# Side-chain replacements in a minibinder for a two-component response regulator

The target is a two-component system response regulator from Pseudomonadota.

Target sequence: MPQIPLIAIVDDDGAVRTSTANLMRSAGYEAISFASGEELLDSARLNQVNCVITDVQMPGMSGLKLQDALLARRYTRPIIFITAYPEERDRCQAFAAGALAFFSKPFDGTEMLECVSKAVNAQSESRPNETRHP

Starting minibinder sequence: MTEAQKIVQAQIEKYKALAEEYKGKYEEAKANGESRAVQKAHYSNHYEYQGRYLLALLIRRALE

This is the structural model for those sequences.
């Protein structure tokens, strides 16, 4: 029974949310989207989310603040950032806090899907019976 | 090919072309140093049509 990975998308731009969700679905993932970091943090499904894709610059809670809030709640699944305004300071802060990747918008869909695949496979790297027996 | 499949294929071609057009407009606006508001309008339009394109691809797969 294959489990379908759940990808959360957080972006205040509805077009970005819809396009990114459709990209995830095109690869066979389930996608849920949120207009703000607060909506994700308040979601009953947060603990089911295998990977978060979040904008950096959002009204209210930034993606970097969302990352801090997720870590404070012991959310340890991978976080991928997207931004129209890449700044080295933001990139360094994201990776220092454990971000998996940092993309500029518009991002390449193939590269994003490869990154998401790494994110969901990393969660299963402790499955020793596939290629390595326990 | 059904009429629905022909309509969806035409949508794929249309929305792919529009998504590329707005990506180009975004790149030009960025290179020309236009305001963040103008740049955002273009990449938001790119994502609007990219989303429609990706949805049309999903629909085409479901019709096959």
């Amino acid at each position: 029974m294959p489990q379908i990975p759940l990808i959360a998308i957080v972006d205040d731009d509805g077009a970005v949310r819809t396009s990114t969700a459709n990209l995830m679905r095109s690869a066979g993932y389930e996608a849920i989207s949120f207009a703000s970091g607060e909506e994700l943090l308040d979601s009953a499904r947060l603990n089911q989310v295998n990977c978060v894709i979040t904008d950096v610059q959002m009204p209210g809670m930034s993606g970097l603040k969302l990352q801090d809030a997720l870590l404070a709640r012991r959310y340890t699944r991978p976080i991928i950032f997207i931004t129209a305004y890449p700044e080295e300071r933001d990139r360094c802060q994201a990776f220092a806090a454990g971000a998996l990747a940092f993309f500029s918008k518009p991002f390449d869909g193939t590269e994003m899907l490869e990154c998401v695949s790494k994110a969901v496979n990393a969660q299963s790297e402790s499955r020793p019976n596939e290629t390595r027996h326990p | 090919m059904t009429e629905a499949q022909k309509i969806v294929q035409a949508q794929i071609e249309k929305y792919k072309a529009l998504a590329e057009e707005y990506k180009g407009k975004y790149e030009e606006a960025k290179a020309n140093g236009e305001s963040r508001a103008v740049q955002k309008a273009h990449y938001s339009n790119h994502y609007e049509y990219q989303g429609r394109y990706l949805l049309a691809l999903l629909i085409r797969r479901a019709l096959e």

All structures and binding outcomes described here are computed predictions, not measurements.

## 1. L58Q and R61S

With L58Q and R61S introduced into the starting binder, the initial template, the modelled interface deteriorates sharply. Both positions lie on the binder's second helix, where L58 rests against target R25 and S26, and R61 hydrogen-bonds to the S26 backbone. Q58 only grazes this patch and S61 makes no lasting contact, so either loss could be responsible.

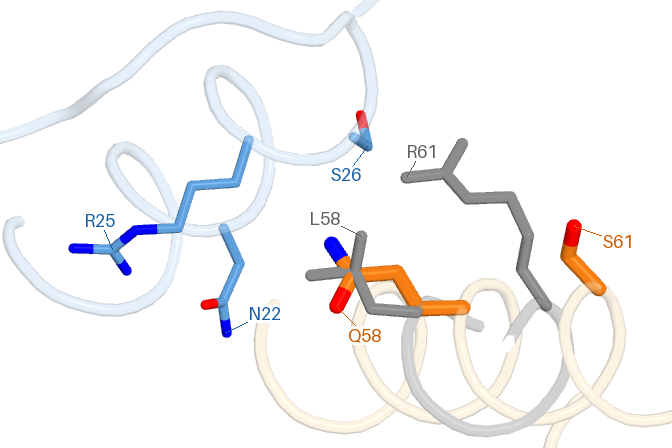
L58Q and R61S beside target N22, R25 and S26, with old side chains in gray, new ones in orange and target residues in blue. Dashes in these pictures mark polar contacts in a single prediction; the text follows the consensus of the predictions, so the two can differ.

## 2. L58I

The replacement L58I leaves predicted binding essentially unchanged, and the template is kept. Isoleucine lies against target R25 and S26 as leucine does, suggesting that this patch accepts either branching pattern in an aliphatic side chain of this size.

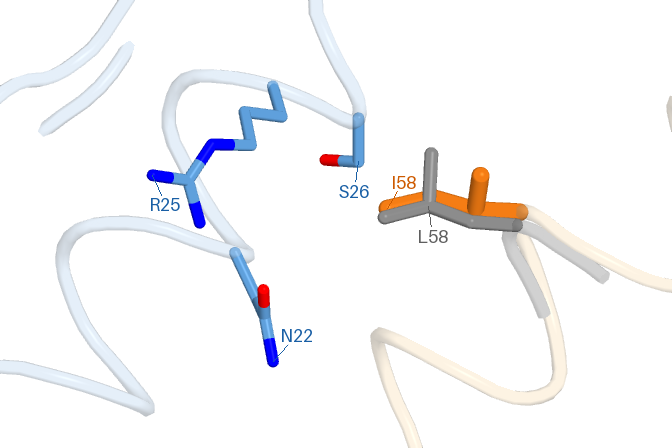
L58I with target N22, R25 and S26.

## 3. L58F

L58F is predicted to weaken binding. Phenylalanine fails to keep leucine's contacts with target R25 and S26, and binder R61 loses its hydrogen bond to the S26 backbone. Hydrophobicity alone thus seems insufficient, perhaps because the larger ring fits poorly here.

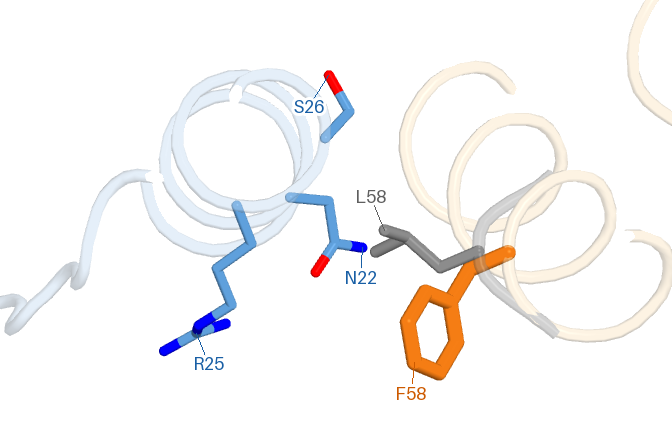
L58F with target N22, R25 and S26.

## 4. K40R and L58E

Pairing K40R with L58E is predicted to weaken binding greatly. In the template, K40 forms a salt bridge with target D13, while L58 covers target R25 and S26. The new design cannot be placed reliably on the target. Arginine preserves the positive charge, whereas glutamate puts a charge at a nonpolar position, but their effects cannot be separated.

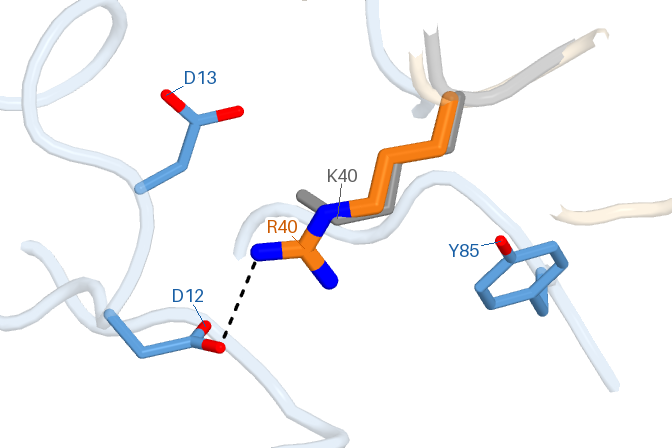
K40R with target D12, D13 and Y85.

## 5. R36L and Y47E

The modelled interface deteriorates severely with R36L and Y47E. Binder R36 originally leans on target Y85. Y47, midway along the second helix, nestles among target A15, V16, S19, K105, P106 and F107, and hydrogen-bonds to the F107 backbone. No dependable arrangement emerges for the new design. Glutamate seems ill suited to that largely nonpolar site, although R36L may also contribute.

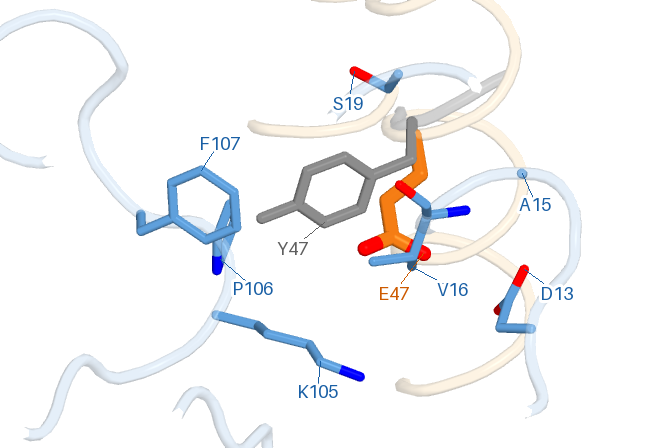
Y47E overlaid on the template's pose, with target residues including V16, S19, P106 and F107.

## 6. Y47W and E48Y

Y47W and E48Y together are predicted to weaken binding substantially. Binder E48 only brushes target A15 in the template, in contrast to the extensively engaged Y47, and the new contacts are uncertain. Tryptophan remains aromatic but is bulkier and lacks tyrosine's hydroxyl. Either it or the added ring next door could crowd the interface.

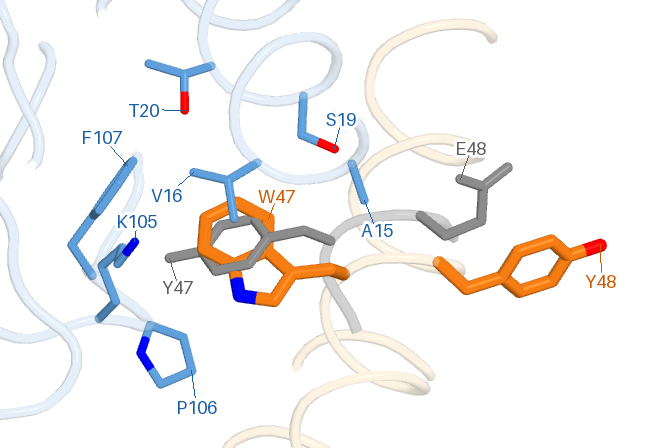
Y47W and E48Y with target residues including A15, S19, T20 and F107.

## 7. R36W and S44N

In the design carrying R36W and S44N, the modelled interface deteriorates markedly. The template sets R36 against target Y85 and hydrogen-bonds S44 to target D13, whereas the new binder has no well-defined position. Asparagine may be too long to reproduce serine's bond, or tryptophan may fit badly beside Y85.

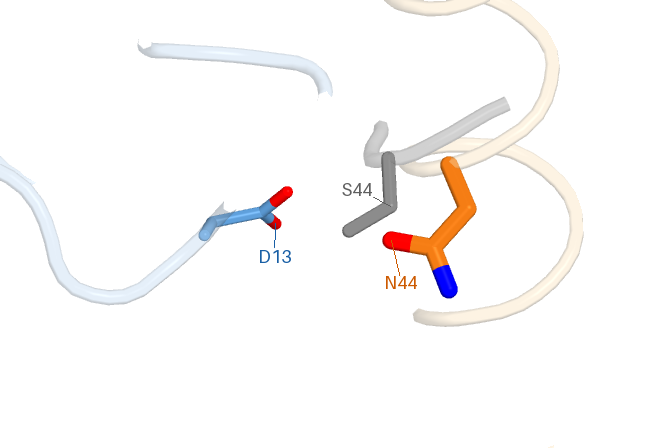
S44N with target D13.

## 8. L55R and R61A

The replacements L55R and R61A are predicted to weaken binding considerably, and the complex's geometry becomes uncertain. Alanine cannot supply the side-chain hydrogen bond from binder position 61 to the target S26 backbone. L55 only skims target N22, but an arginine there might be repelled by target R25. Neither explanation is tested separately.

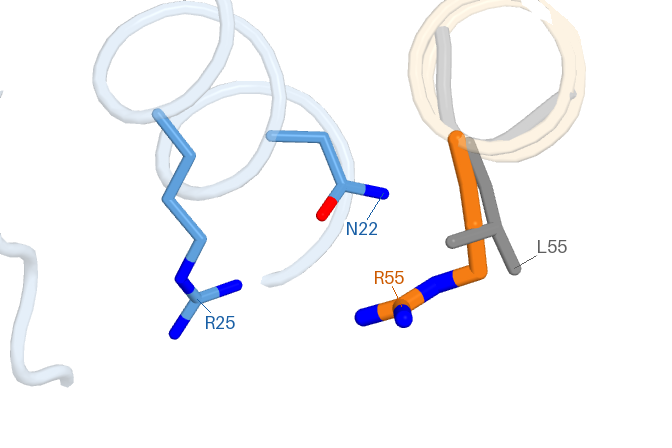
L55R overlaid on the template's pose, with target N22 and R25.

## 9. R60K

With R60K, the modelled interface holds steady, and the replacement is not adopted. Neither side chain maintains contact with the target, and the positive charge is conserved, which is consistent with the lack of effect.

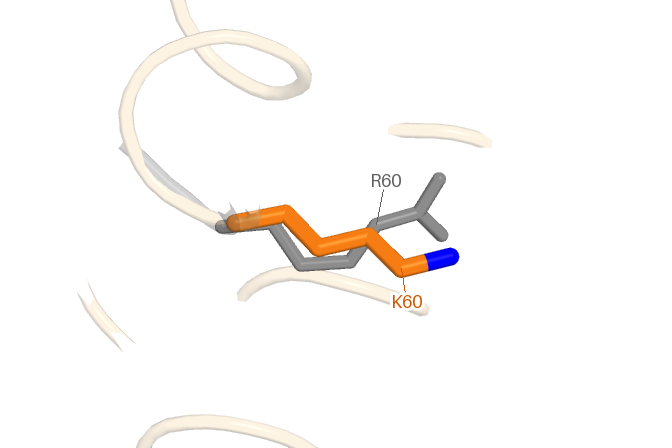
R60K, with no target residue near enough to be drawn.

## 10. L54F

The modelled interface deteriorates with L54F. Like leucine, phenylalanine sits against target N22 and L23, and binder Q50 even gains a hydrogen bond to target S19. These contacts do not explain the decline, but they show that an extra hydrogen bond need not mean a better design.

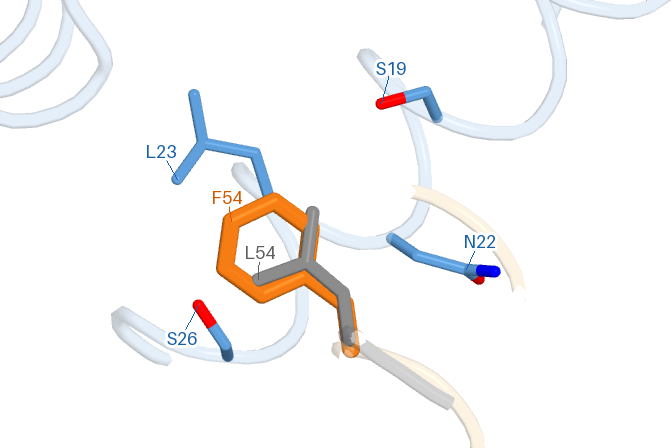
L54F with target S19, N22, L23 and S26.

## 11. G51Y

G51Y is predicted to weaken binding drastically. The backbone of binder G51 hydrogen-bonds to target N22, so the second helix passes close to the target here. With tyrosine, no trustworthy placement is found, plausibly because a large ring obstructs that approach.

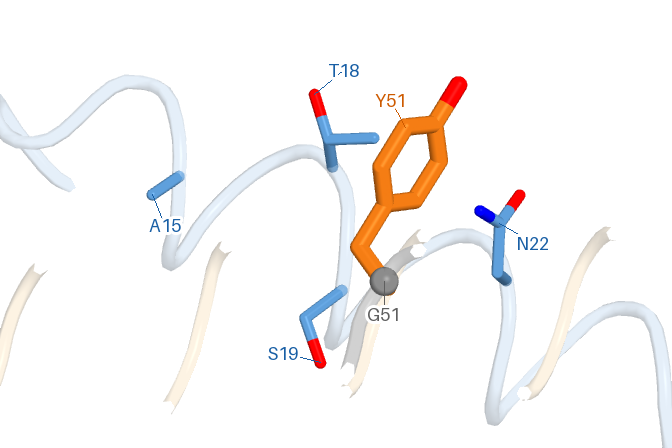
G51Y overlaid on the template's pose, with target A15, T18, S19 and N22.

## 12. Y47D

Under Y47D alone, the modelled interface deteriorates severely, leaving the binder's position unresolved. Short, charged aspartate is unlikely to span the site between target V16 and P106 or reach the F107 backbone as tyrosine does. This single replacement points directly to the importance of binder position 47.

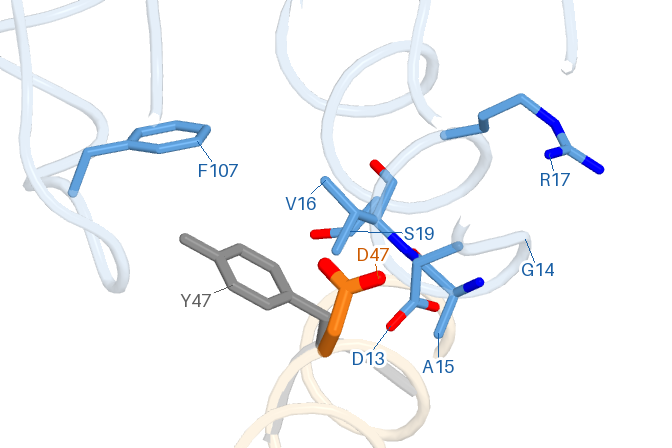
Y47D overlaid on the template's pose, with target residues including D13, V16, S19 and F107.

## 13. L55Q

The replacement L55Q is predicted to weaken binding. Both side chains make only glancing contact with target N22, so the contacts offer no clear cause. Leucine may help support the binder's own helical structure.

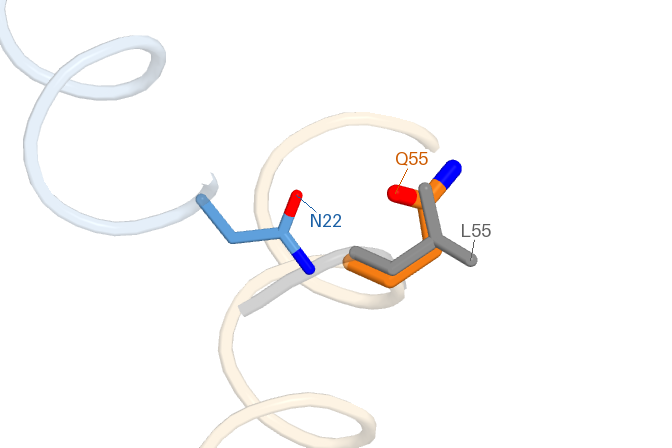
L55Q with target N22.

## 14. Y47S and L54K

When Y47S accompanies L54K, the modelled interface deteriorates greatly, and no reliable complex is obtained. Serine removes the ring lodged between target V16 and P106, while lysine brings a charge to where leucine meets target N22 and L23. Both probably sacrifice nonpolar packing, in unknown proportions.

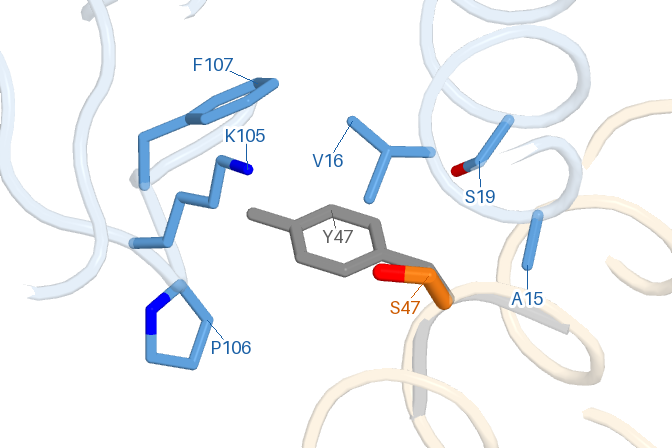
Y47S overlaid on the template's pose, with target residues including V16, S19, P106 and F107.

## 15. H42L and L58I

With H42L and L58I, the modelled interface improves, and this design becomes the template. I58 retains the contacts with target R25 and S26 and also engages N22. Binder position 42 has no persistent target contact before or after. Because L58I alone is neutral in design 2, the gain appears to require H42L, by itself or in combination. Leucine's greater helix propensity offers one possible indirect mechanism.

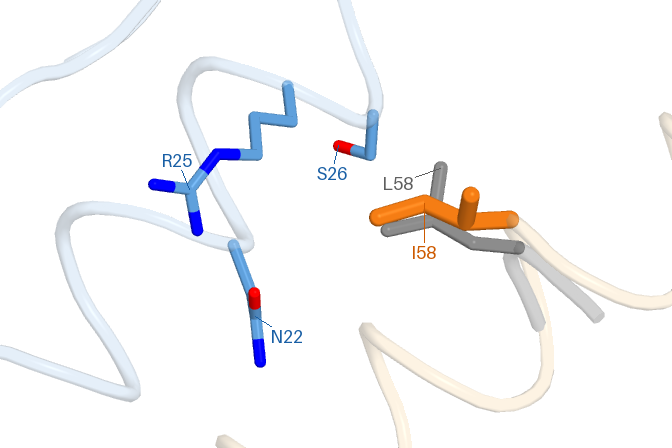
L58I with target N22, R25 and S26.

## 16. G51N

Added to the template carrying L42 and I58, G51N is predicted to weaken binding sharply. Asparagine hydrogen-bonds to target N22, as the glycine backbone does, and adds contact with T18. Elsewhere, however, binder S44 and Y47 lose their hydrogen bonds to target D13 and F107, respectively, and binder Y43 shifts from target A84 to V16. Taken with G51Y, this suggests that making room for a side chain here displaces the helix.

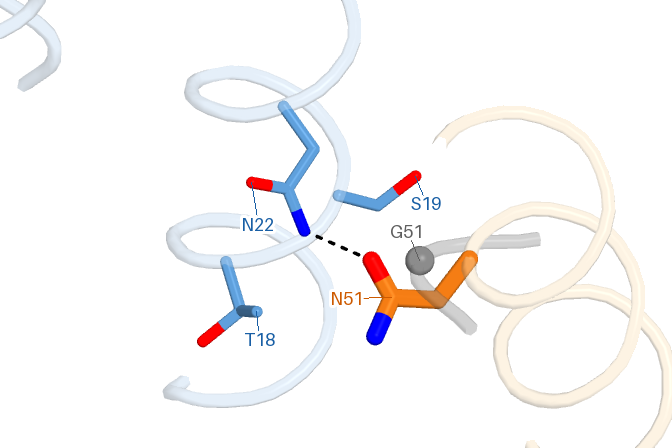
G51N with target T18, S19 and N22.

## 17. Q50H

Q50H causes the modelled interface to deteriorate. Glutamine and histidine each touch target S19 only lightly, and the contacts leave the difference unexplained. A flexible amide may be easier to accommodate than a rigid ring.

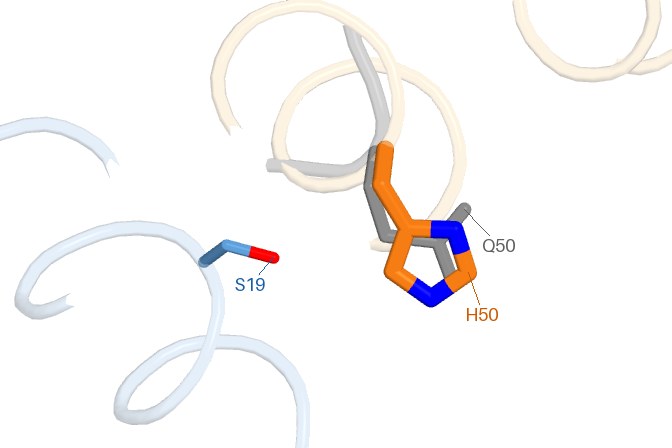
Q50H with target S19.

## 18. Y43R

Y43R is predicted to strengthen binding substantially, and it joins H42L and L58I in the template. Where tyrosine rests on target A84, arginine lies against both A84 and K105. Its long, flexible chain may fit this surface well enough to offset the nearby positive charge of K105. Attraction to target D13 is also conceivable, although no salt bridge to it is seen.

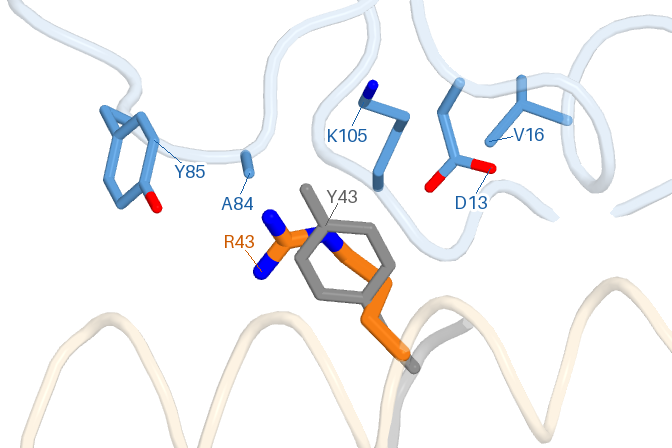
Y43R with target D13, V16, A84, Y85 and K105.

## 19. K40Y

On introducing K40Y, the modelled interface deteriorates steeply, so the template is retained. Binder K40, salt-bridged to target D13 in the starting design, only grazes it in this template, yet tyrosine leaves the binder without a dependable placement. That faint contact hardly explains the loss; longer-range attraction or limited room for a ring may matter.

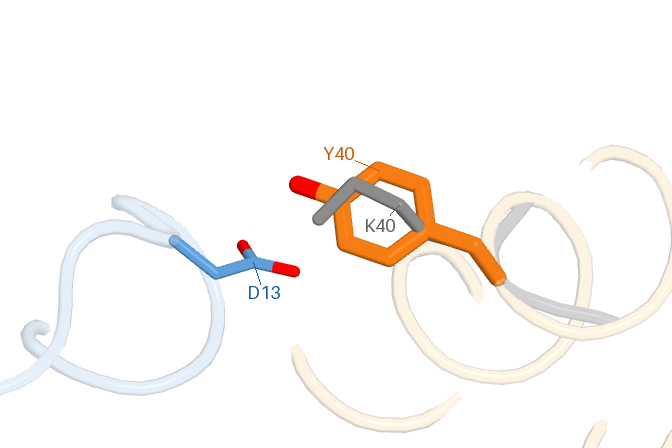
K40Y overlaid on the template's pose, with target D13.

## What the predictions favor

The best binder is design 18, whose replacements H42L, Y43R and L58I are together predicted to strengthen binding greatly relative to the start.

Final sequence: MTEAQKIVQAQIEKYKALAEEYKGKYEEAKANGESRAVQKALRSNHYEYQGRYLLALIIRRALE

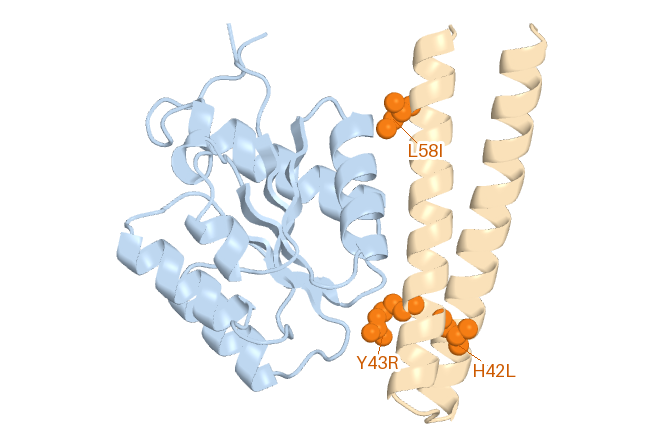
The final complex, with the target in pale blue, the binder in pale orange and the side chains introduced by H42L, Y43R and L58I as orange spheres.

The confidently modelled final interface runs mainly along the binder's second helix. At its center, the predictions favor tyrosine at position 47, lying among target A15, V16, S19 and K105 to F107 and hydrogen-bonding to the F107 backbone. They also favor glycine at 51, close against target N22. Every design that alters either position fares far worse. Binder H46 and, from the first helix, Y26 add contacts with target P106, but neither is varied.

Toward the helix's C-terminal end, medium-sized aliphatic side chains are preferred: leucine at 54 against target N22 and L23, and leucine or isoleucine at 58 against target R25 and S26. Toward the other end, the predictions favor arginine at 43 against target A84 and K105, lysine at 40, and leucine at 42, tested only alongside I58. Binder R36, S44 and R61, which meet target Y85, D13 and S26 respectively, seem worth keeping, although each is replaced only as part of a pair.

The predictions disfavor aspartate at 47, added bulk at 51, tyrosine at 40 and phenylalanine at 54 or 58. They also favor retaining binder Q50 and L55, since even these lightly engaged positions are sensitive to replacement.